The binder, a nanobody (VHH), covers a patch of β-strands and adjoining loops on its target, a secreted protein from Pseudomonadota. The patch mixes aromatic and aliphatic side chains with polar and charged ones. All structures and binding effects described here are predicted by computation and have not been measured in a laboratory.

Target sequence: MRRLLPLAFLPAAAFADDAVIEGATAARTGGTWTFEVTLSHGDTGWDDYADGWRIVTGDGIELGTRVLLHPHVDEQPFTRSLSGVTIPDGLATVYVEARTTREGWGEARHPVALK

Starting binder sequence: AVQLQASGGGFVQPGGSLRLSCAASGFIFIASVTGWFRQAPGKEREFVSAIYLEIGDTYYADSVKGRFTISRDNSKNTVYLQMNSLRAEDTATYYCARPEPGIIGNYSGESSYDVWGQGTQVTVSS

Computed backbone of the complex, before any changes:
């Protein structure tokens, strides 16, 4: 389990509120890849919402970033896609990382197999 | 650096339509956002709409939903704002703007935008 950084003076319920990656798929379209990523997060408004996700290599090289333009207070979980992602030859797996406005990039990495 | 040029403003009767254009030149990023804002005389500048250029996702202020449509043509480095069913309260100077590349957290806030085009006047009057 990844380390949780509790807030000072709060009980265990004050764990970091990262977006949860519920699922991700990758499909090749011509010479590039399309990713579909499903997130859940307790979006409350501009101060705390899932504002992006990205595709990274195992060693942390960012391959593509999907901006999430606005809060989704009522639409949870939700799925968005990113097309046109160029992936270096020879990779078998890439990872999804998610971001919120309050926490920044979360520590969890969701593996995605490349076929 | 990116430079933005807004155009397409004019005079129109209530119920009419106009299409604004925001042409970008210089160093161009499609993994970015373009927003439209407007300012009526004596009022603060307010958010109208935004589009994420690479994907085409859109967001609208409630006051324009269903009447305005933002779109882009990345091959021309241009963003459009199609304004239908115009009303007197749509009278304003319209500006397009872009943030620095990356995720900025609040695309409806004018302080999130770093590069601004010159305004184009829209006047809705009978």

Residues are numbered sequentially along each chain, not by an antibody scheme. Every mutation is made in the binder and judged against the current lead, the best design so far, beginning with the starting sequence.

## Trial 1: I104F

I104F replaces a CDR3 isoleucine that has no stable contact with the target. The variant is predicted to bind better and becomes the current lead. F104 lies against target D51, G52, T65, V67, R99 and W105, so the ring probably fills a site that isoleucine leaves unused. Elsewhere, binder E54 gains hydrogen bonds and packing with target S83, binder I103 leaves target D51 and T65, and binder I55 loses its packing against target R66.

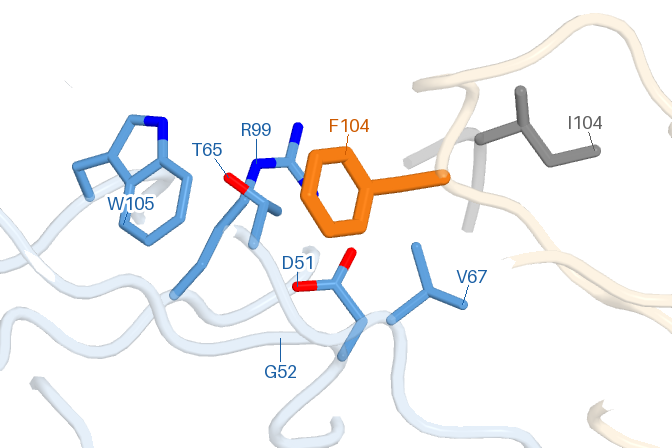
I104F with target D51, G52, T65, V67, R99 and W105, showing the old side chain in gray, the new one in orange and target residues in blue. Throughout, dashed lines are the polar contacts of just the one model drawn; the text counts only contacts that most of the models share.

## Trial 2: Y59D

Y59D changes a CDR2 tyrosine that rests on target W46, L69 and H70. When it is introduced, predicted binding declines sharply, and the current lead keeps Y59. The model yields no reliable pose. A short, charged side chain is probably a poor substitute for a ring on this largely nonpolar surface.

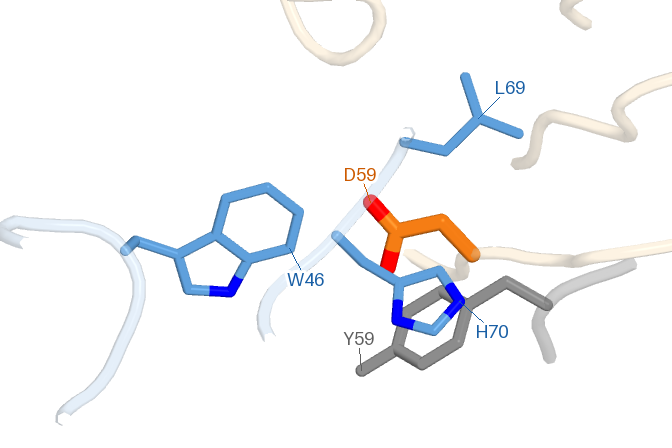
Y59D with target W46, L69 and H70.

## Trial 3: D57S

D57S removes a CDR2 carboxylate that forms a salt bridge with target R66. As modeled, the mutation greatly impairs binding and is dropped. The variant cannot be placed on the target with confidence, but losing a negative charge beside an arginine is a plausible cause.

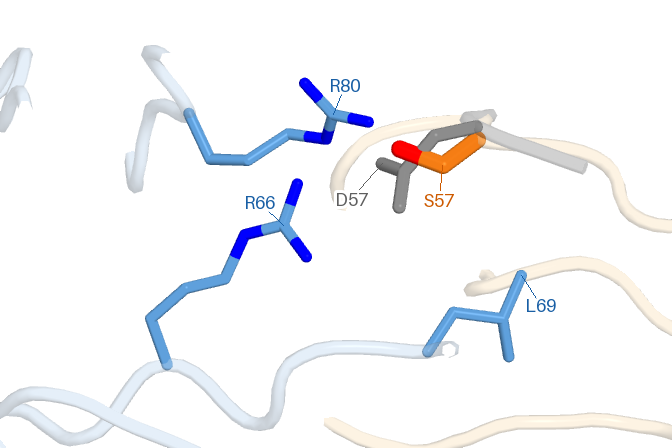
D57S laid onto the earlier design's pose, with target R66, L69 and R80.

## Trial 4: A31N

A31N puts an amide in CDR1, where alanine makes no consistent target contact. Carrying it, the binder is expected to bind much like the current lead, which stays unchanged. N31 hydrogen-bonds to the backbone of target T65, a bond that may only repay the cost of taking the amide out of water.

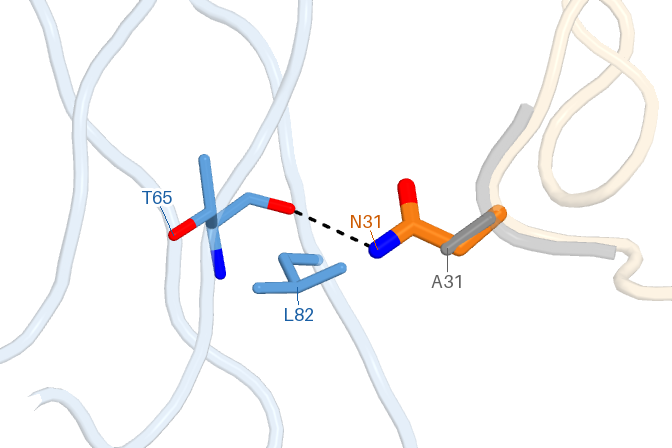
A31N with target T65 and L82.

## Trial 5: E54S

E54S shortens a CDR2 glutamate that lies against target S83 and hydrogen-bonds to both its side chain and its backbone. The variant is predicted to bind far worse and is set aside. S54 has no lasting target contact, and binder Y52 loses its contact with target V67. Serine is probably too short to reach the groups that glutamate engages.

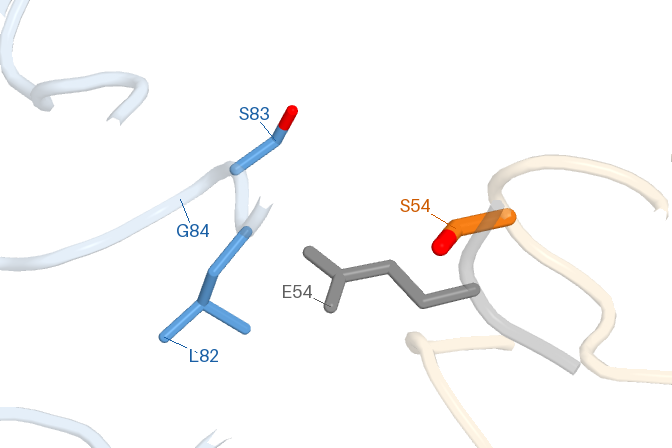
E54S with target L82, S83 and G84.

## Trial 6: F104Y

F104Y adds a hydroxyl to the ring seated against target D51, G52, T65, V67, R99 and W105. With this mutation in the current lead, computed binding declines, so F104 stays. Y104 no longer touches target G52 or V67. Binder E54 loses its hydrogen bonds to target S83, and binder I55 replaces Y52 against target R66. The site may accommodate a polar ring tip poorly.

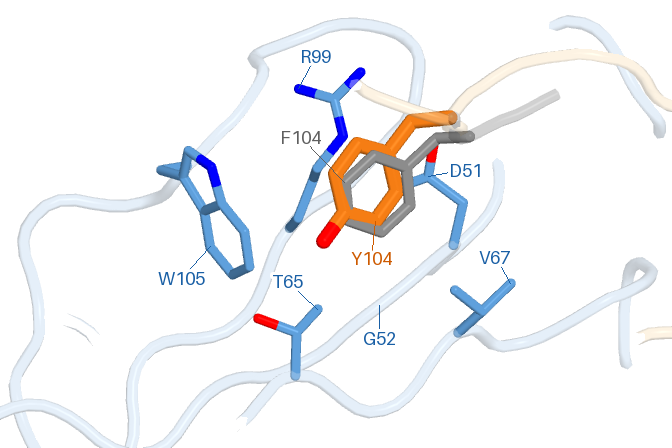
F104Y with target D51, G52, T65, V67, R99 and W105.

## Trial 7: N106Y

N106Y enlarges a CDR3 residue that sits against target W46. In the model it appears to impair binding severely, and it is not kept. No dependable pose emerges, so the cause is uncertain, although there may be too little room for a ring here.

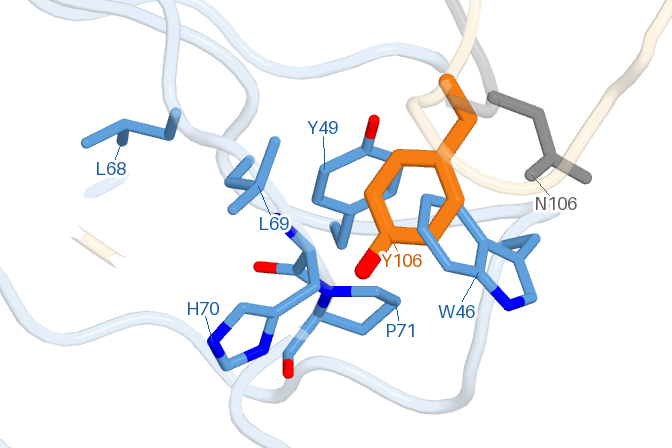
N106Y laid onto the earlier design's pose, with target W46, Y49, L68, L69, H70 and P71.

## Trial 8: I55D

I55D places an acid in CDR2, where isoleucine only grazes target R66 and S81. Carrying I55D, the binder is predicted to bind far better and takes over as the current lead, now I104F+I55D. D55 forms a salt bridge with target R66, while binder D57 gives up its own bridge to that arginine and hydrogen-bonds to target H70. The gain likely comes from turning a little-used hydrophobic side chain into a charge partner, which may also free D57 to bond elsewhere.

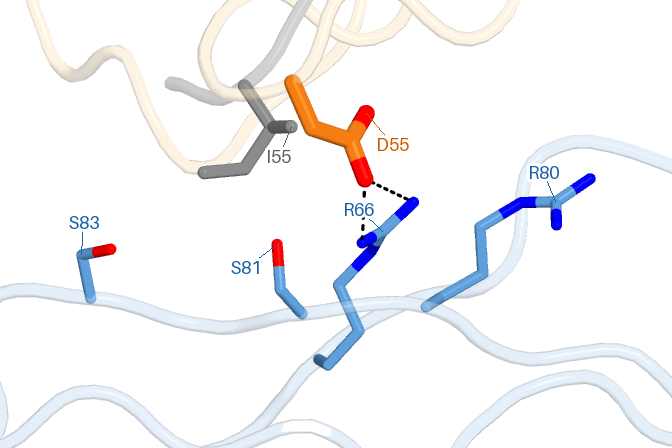
I55D with target R66, R80, S81 and S83.

## Trial 9: G105L

G105L adds a side chain to a CDR3 glycine that makes a backbone hydrogen bond to target Y49. The variant is expected to bind about equally well and is not adopted. L105 merely brushes Y49, and binder T58 gains a backbone hydrogen bond to target H70. The leucine seems to add little to the interface, and the lost and gained bonds may offset each other.

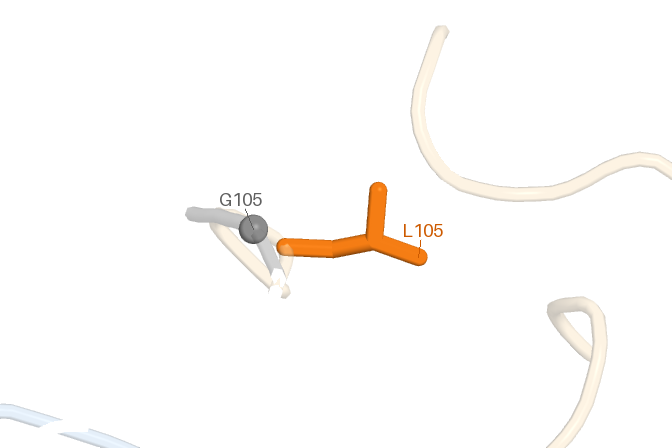
G105L, with no target residue close enough to be drawn.

## Trial 10: Y107V

Y107V removes a CDR3 ring that covers target V67 and L69. When it enters the current lead, predicted binding falls steeply, and Y107 is retained. V107 touches target W46 and L69 but not V67. Binder Y52 also loses target V67, and binder S108 loses target W46. Valine probably lacks the reach to cover this hydrophobic stretch and support the neighboring contacts.

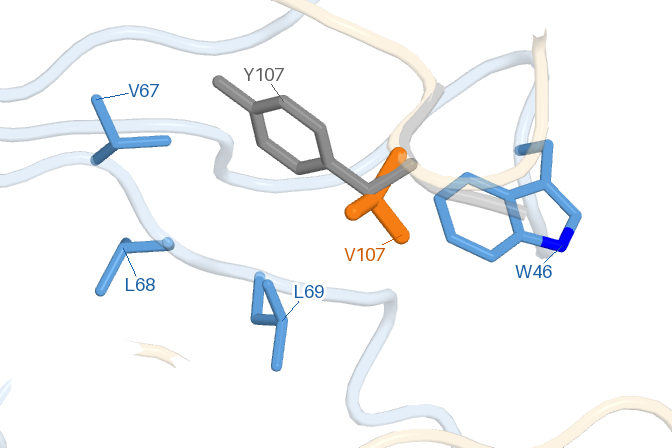
Y107V with target W46, V67, L68 and L69.

## Trial 11: E54W

E54W substitutes a bulky indole for the glutamate that hydrogen-bonds to target S83. The modeled effect is weaker binding, so the mutation is discarded. W54 lies against target S81 and S83 and hydrogen-bonds to S81, but both bonds to S83 are gone. Its new contacts seem to compensate only partly for a carboxylate that can accept several hydrogen bonds.

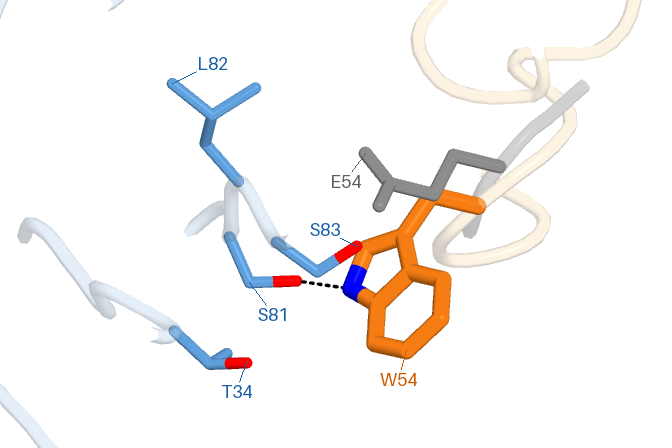
E54W with target T34, S81, L82 and S83.

## Trial 12: F104Y with D55 present

F104Y is now made in a lead that contains D55, where F104 still contacts target D51, G52, T65, V67, R99 and W105. With tyrosine, the binder is predicted to bind worse than the current lead, which stands. Y104 touches the same residues, so the contacts alone do not explain the decline. A penalty for partly burying the hydroxyl would fit both tyrosine trials.

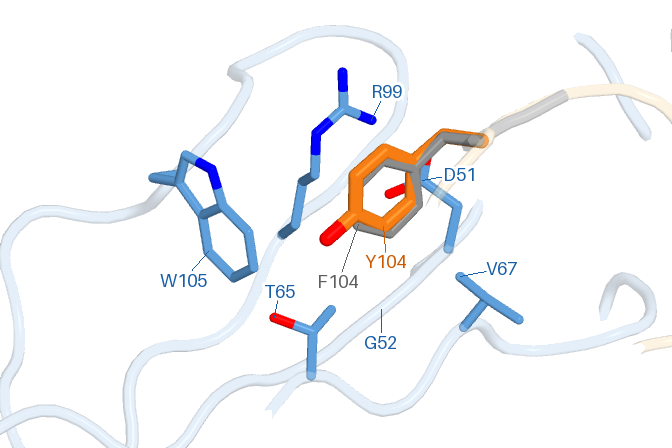
F104Y beside target D51, G52, T65, V67, R99 and W105.

## Trial 13: Y52N

Y52N exchanges a CDR2 ring lying on target R66 and V67 for a small amide. The variant is computed to bind much worse and is not carried forward. N52 hydrogen-bonds to the backbone of target V67 but loses the ring's packing, and binder E54 shifts its packing from target S83 to R66. The new bond apparently cannot replace a broad aromatic face.

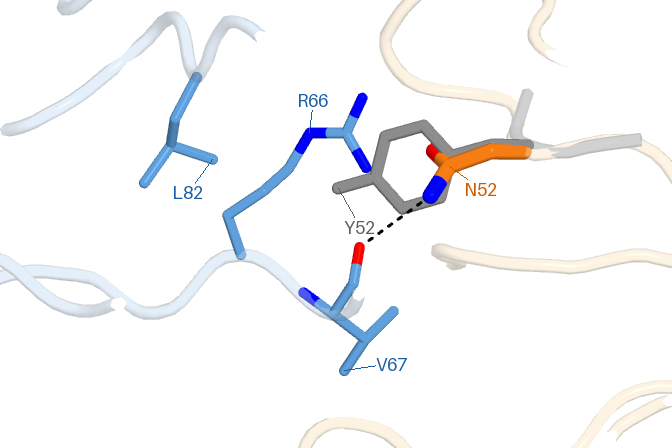
Y52N with target R66, V67 and L82.

## Trial 14: D57S with D55 present

D57S here removes an aspartate that hydrogen-bonds to target H70 and lies against target R80, forming a salt bridge with it. When serine is introduced, predicted binding declines, and D57 stays. S57 still touches R80 and hydrogen-bonds to target R66, but the salt bridge and the H70 bond are lost. The penalty is smaller than in trial 3, perhaps because binder D55 now supplies negative charge near these arginines.

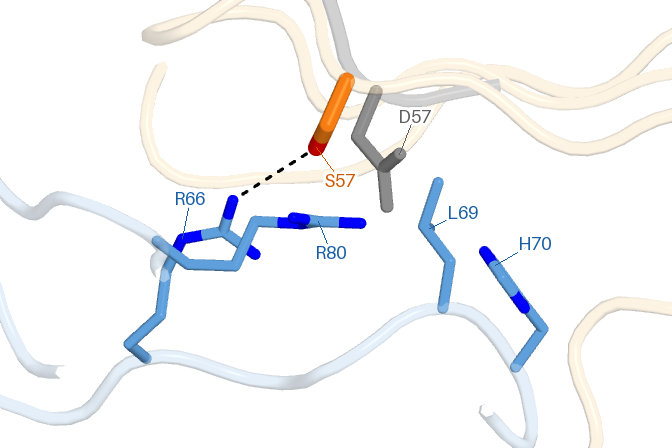
D57S with target R66, L69, H70 and R80.

## Trial 15: V33T

V33T swaps a methyl for a hydroxyl in a CDR1 residue touching target L69. As modeled, it leaves binding essentially unaffected, and the current lead keeps valine. T33 preserves the L69 contact, although binder Y52 loses target V67. The similar branched shape of threonine is probably sufficient here.

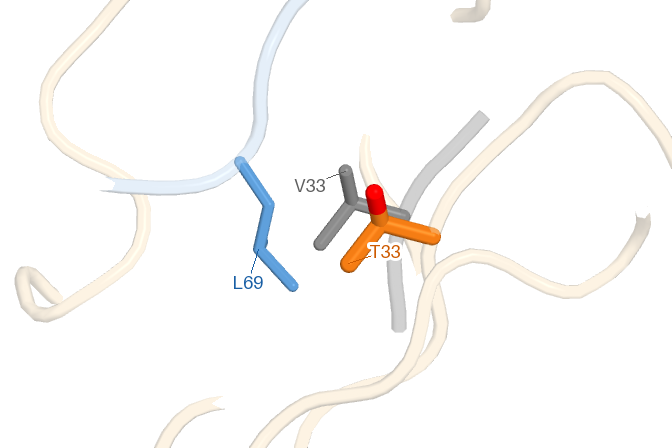
V33T with target L69.

## Trial 16: S108L

S108L enlarges a CDR3 serine that rests against target W46. Carrying leucine, the binder is expected to bind like the current lead and does not replace it. L108 still contacts W46, while binder G105 loses its backbone hydrogen bond to target Y49. The extra hydrophobic bulk seems to be tolerated without net benefit.

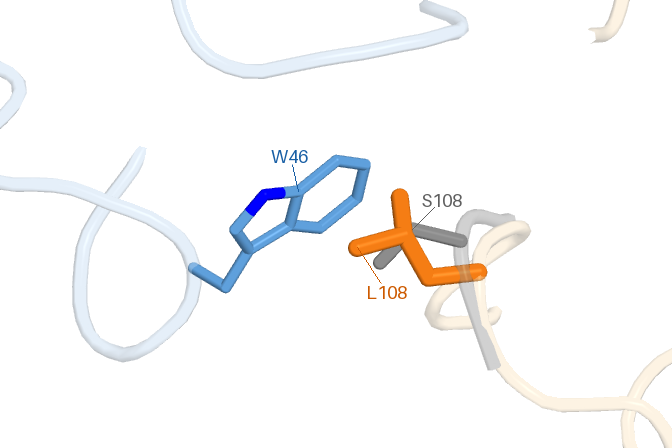
S108L with target W46.

## Trial 17: Y52K

Y52K puts a flexible, positively charged side chain in place of the ring on target R66 and V67. The variant is predicted to bind far worse and is rejected. Its position on the target cannot be modeled reliably. As with Y52N, loss of the ring is the likely cause, and repulsion from R66 may add to it.

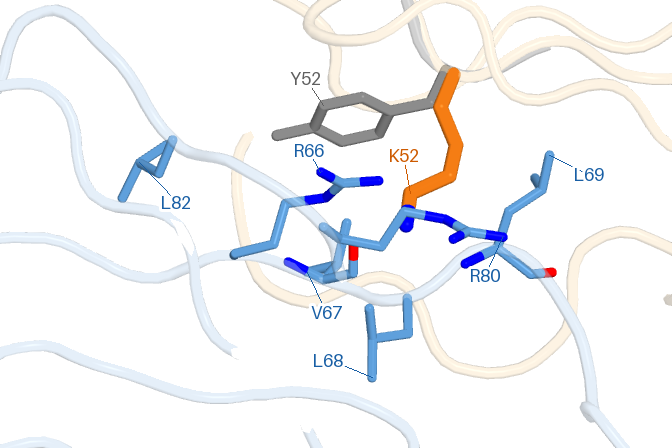
Y52K laid onto the earlier design's pose, with target R66, V67, L68, L69, R80 and L82.

## Trial 18: A31N with D55 present

A31N is made in the I104F+I55D lead, where alanine makes only glancing contact with target L82. When it is introduced, predicted binding improves, and the variant becomes the current lead. N31 settles against L82 and hydrogen-bonds to the backbone of target S83. Binder E54 gives up its bond to that backbone and gains a hydrogen bond and packing with target S81. The same mutation was neutral in trial 4, where it reached target T65, which suggests that its value depends on how the rest of the binder is seated.

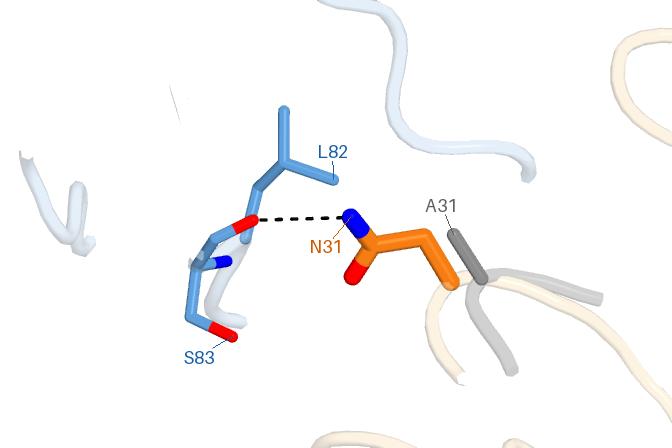
A31N with target L82 and S83.

## The final design

The best design overall is A31N+I55D+I104F. It is predicted to bind far better than the starting binder, and its interface is modeled with confidence.

Final binder sequence: AVQLQASGGGFVQPGGSLRLSCAASGFIFINSVTGWFRQAPGKEREFVSAIYLEDGDTYYADSVKGRFTISRDNSKNTVYLQMNSLRAEDTATYYCARPEPGIFGNYSGESSYDVWGQGTQVTVSS

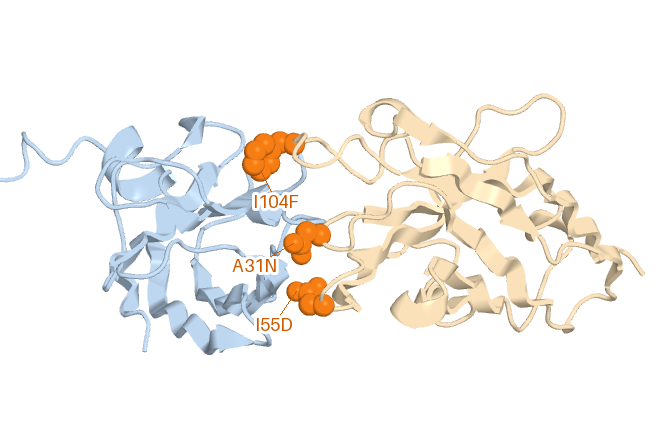
The whole final complex, with the target in pale blue, the binder in pale orange and the side chains that differ from the start as orange spheres.

## What the target wants from a binder

The predictions favor aromatic rings at four binder positions: F104 in the site lined by target D51, G52, T65, V67, R99 and W105; Y52 on target R66 and V67; Y59 on target W46, L69 and H70; and Y107 on target V67 and L69.

They also favor an acidic CDR2, in which binder D55 pairs with target R66, D57 engages target R80 and H70, and the longer E54 hydrogen-bonds to target S81 and S83. With D55 in place, an asparagine at binder position 31 extends the contacts along that same target strand. Binder positions 33, 105 and 108 look more permissive, since V33T, G105L and S108L each leave predicted binding about level.

The predictions argue against replacing the interface tyrosines with smaller or charged residues, adding a hydroxyl to F104, trading the acids at binder positions 54 and 57 for neutral side chains, and putting a bulky ring at binder position 106.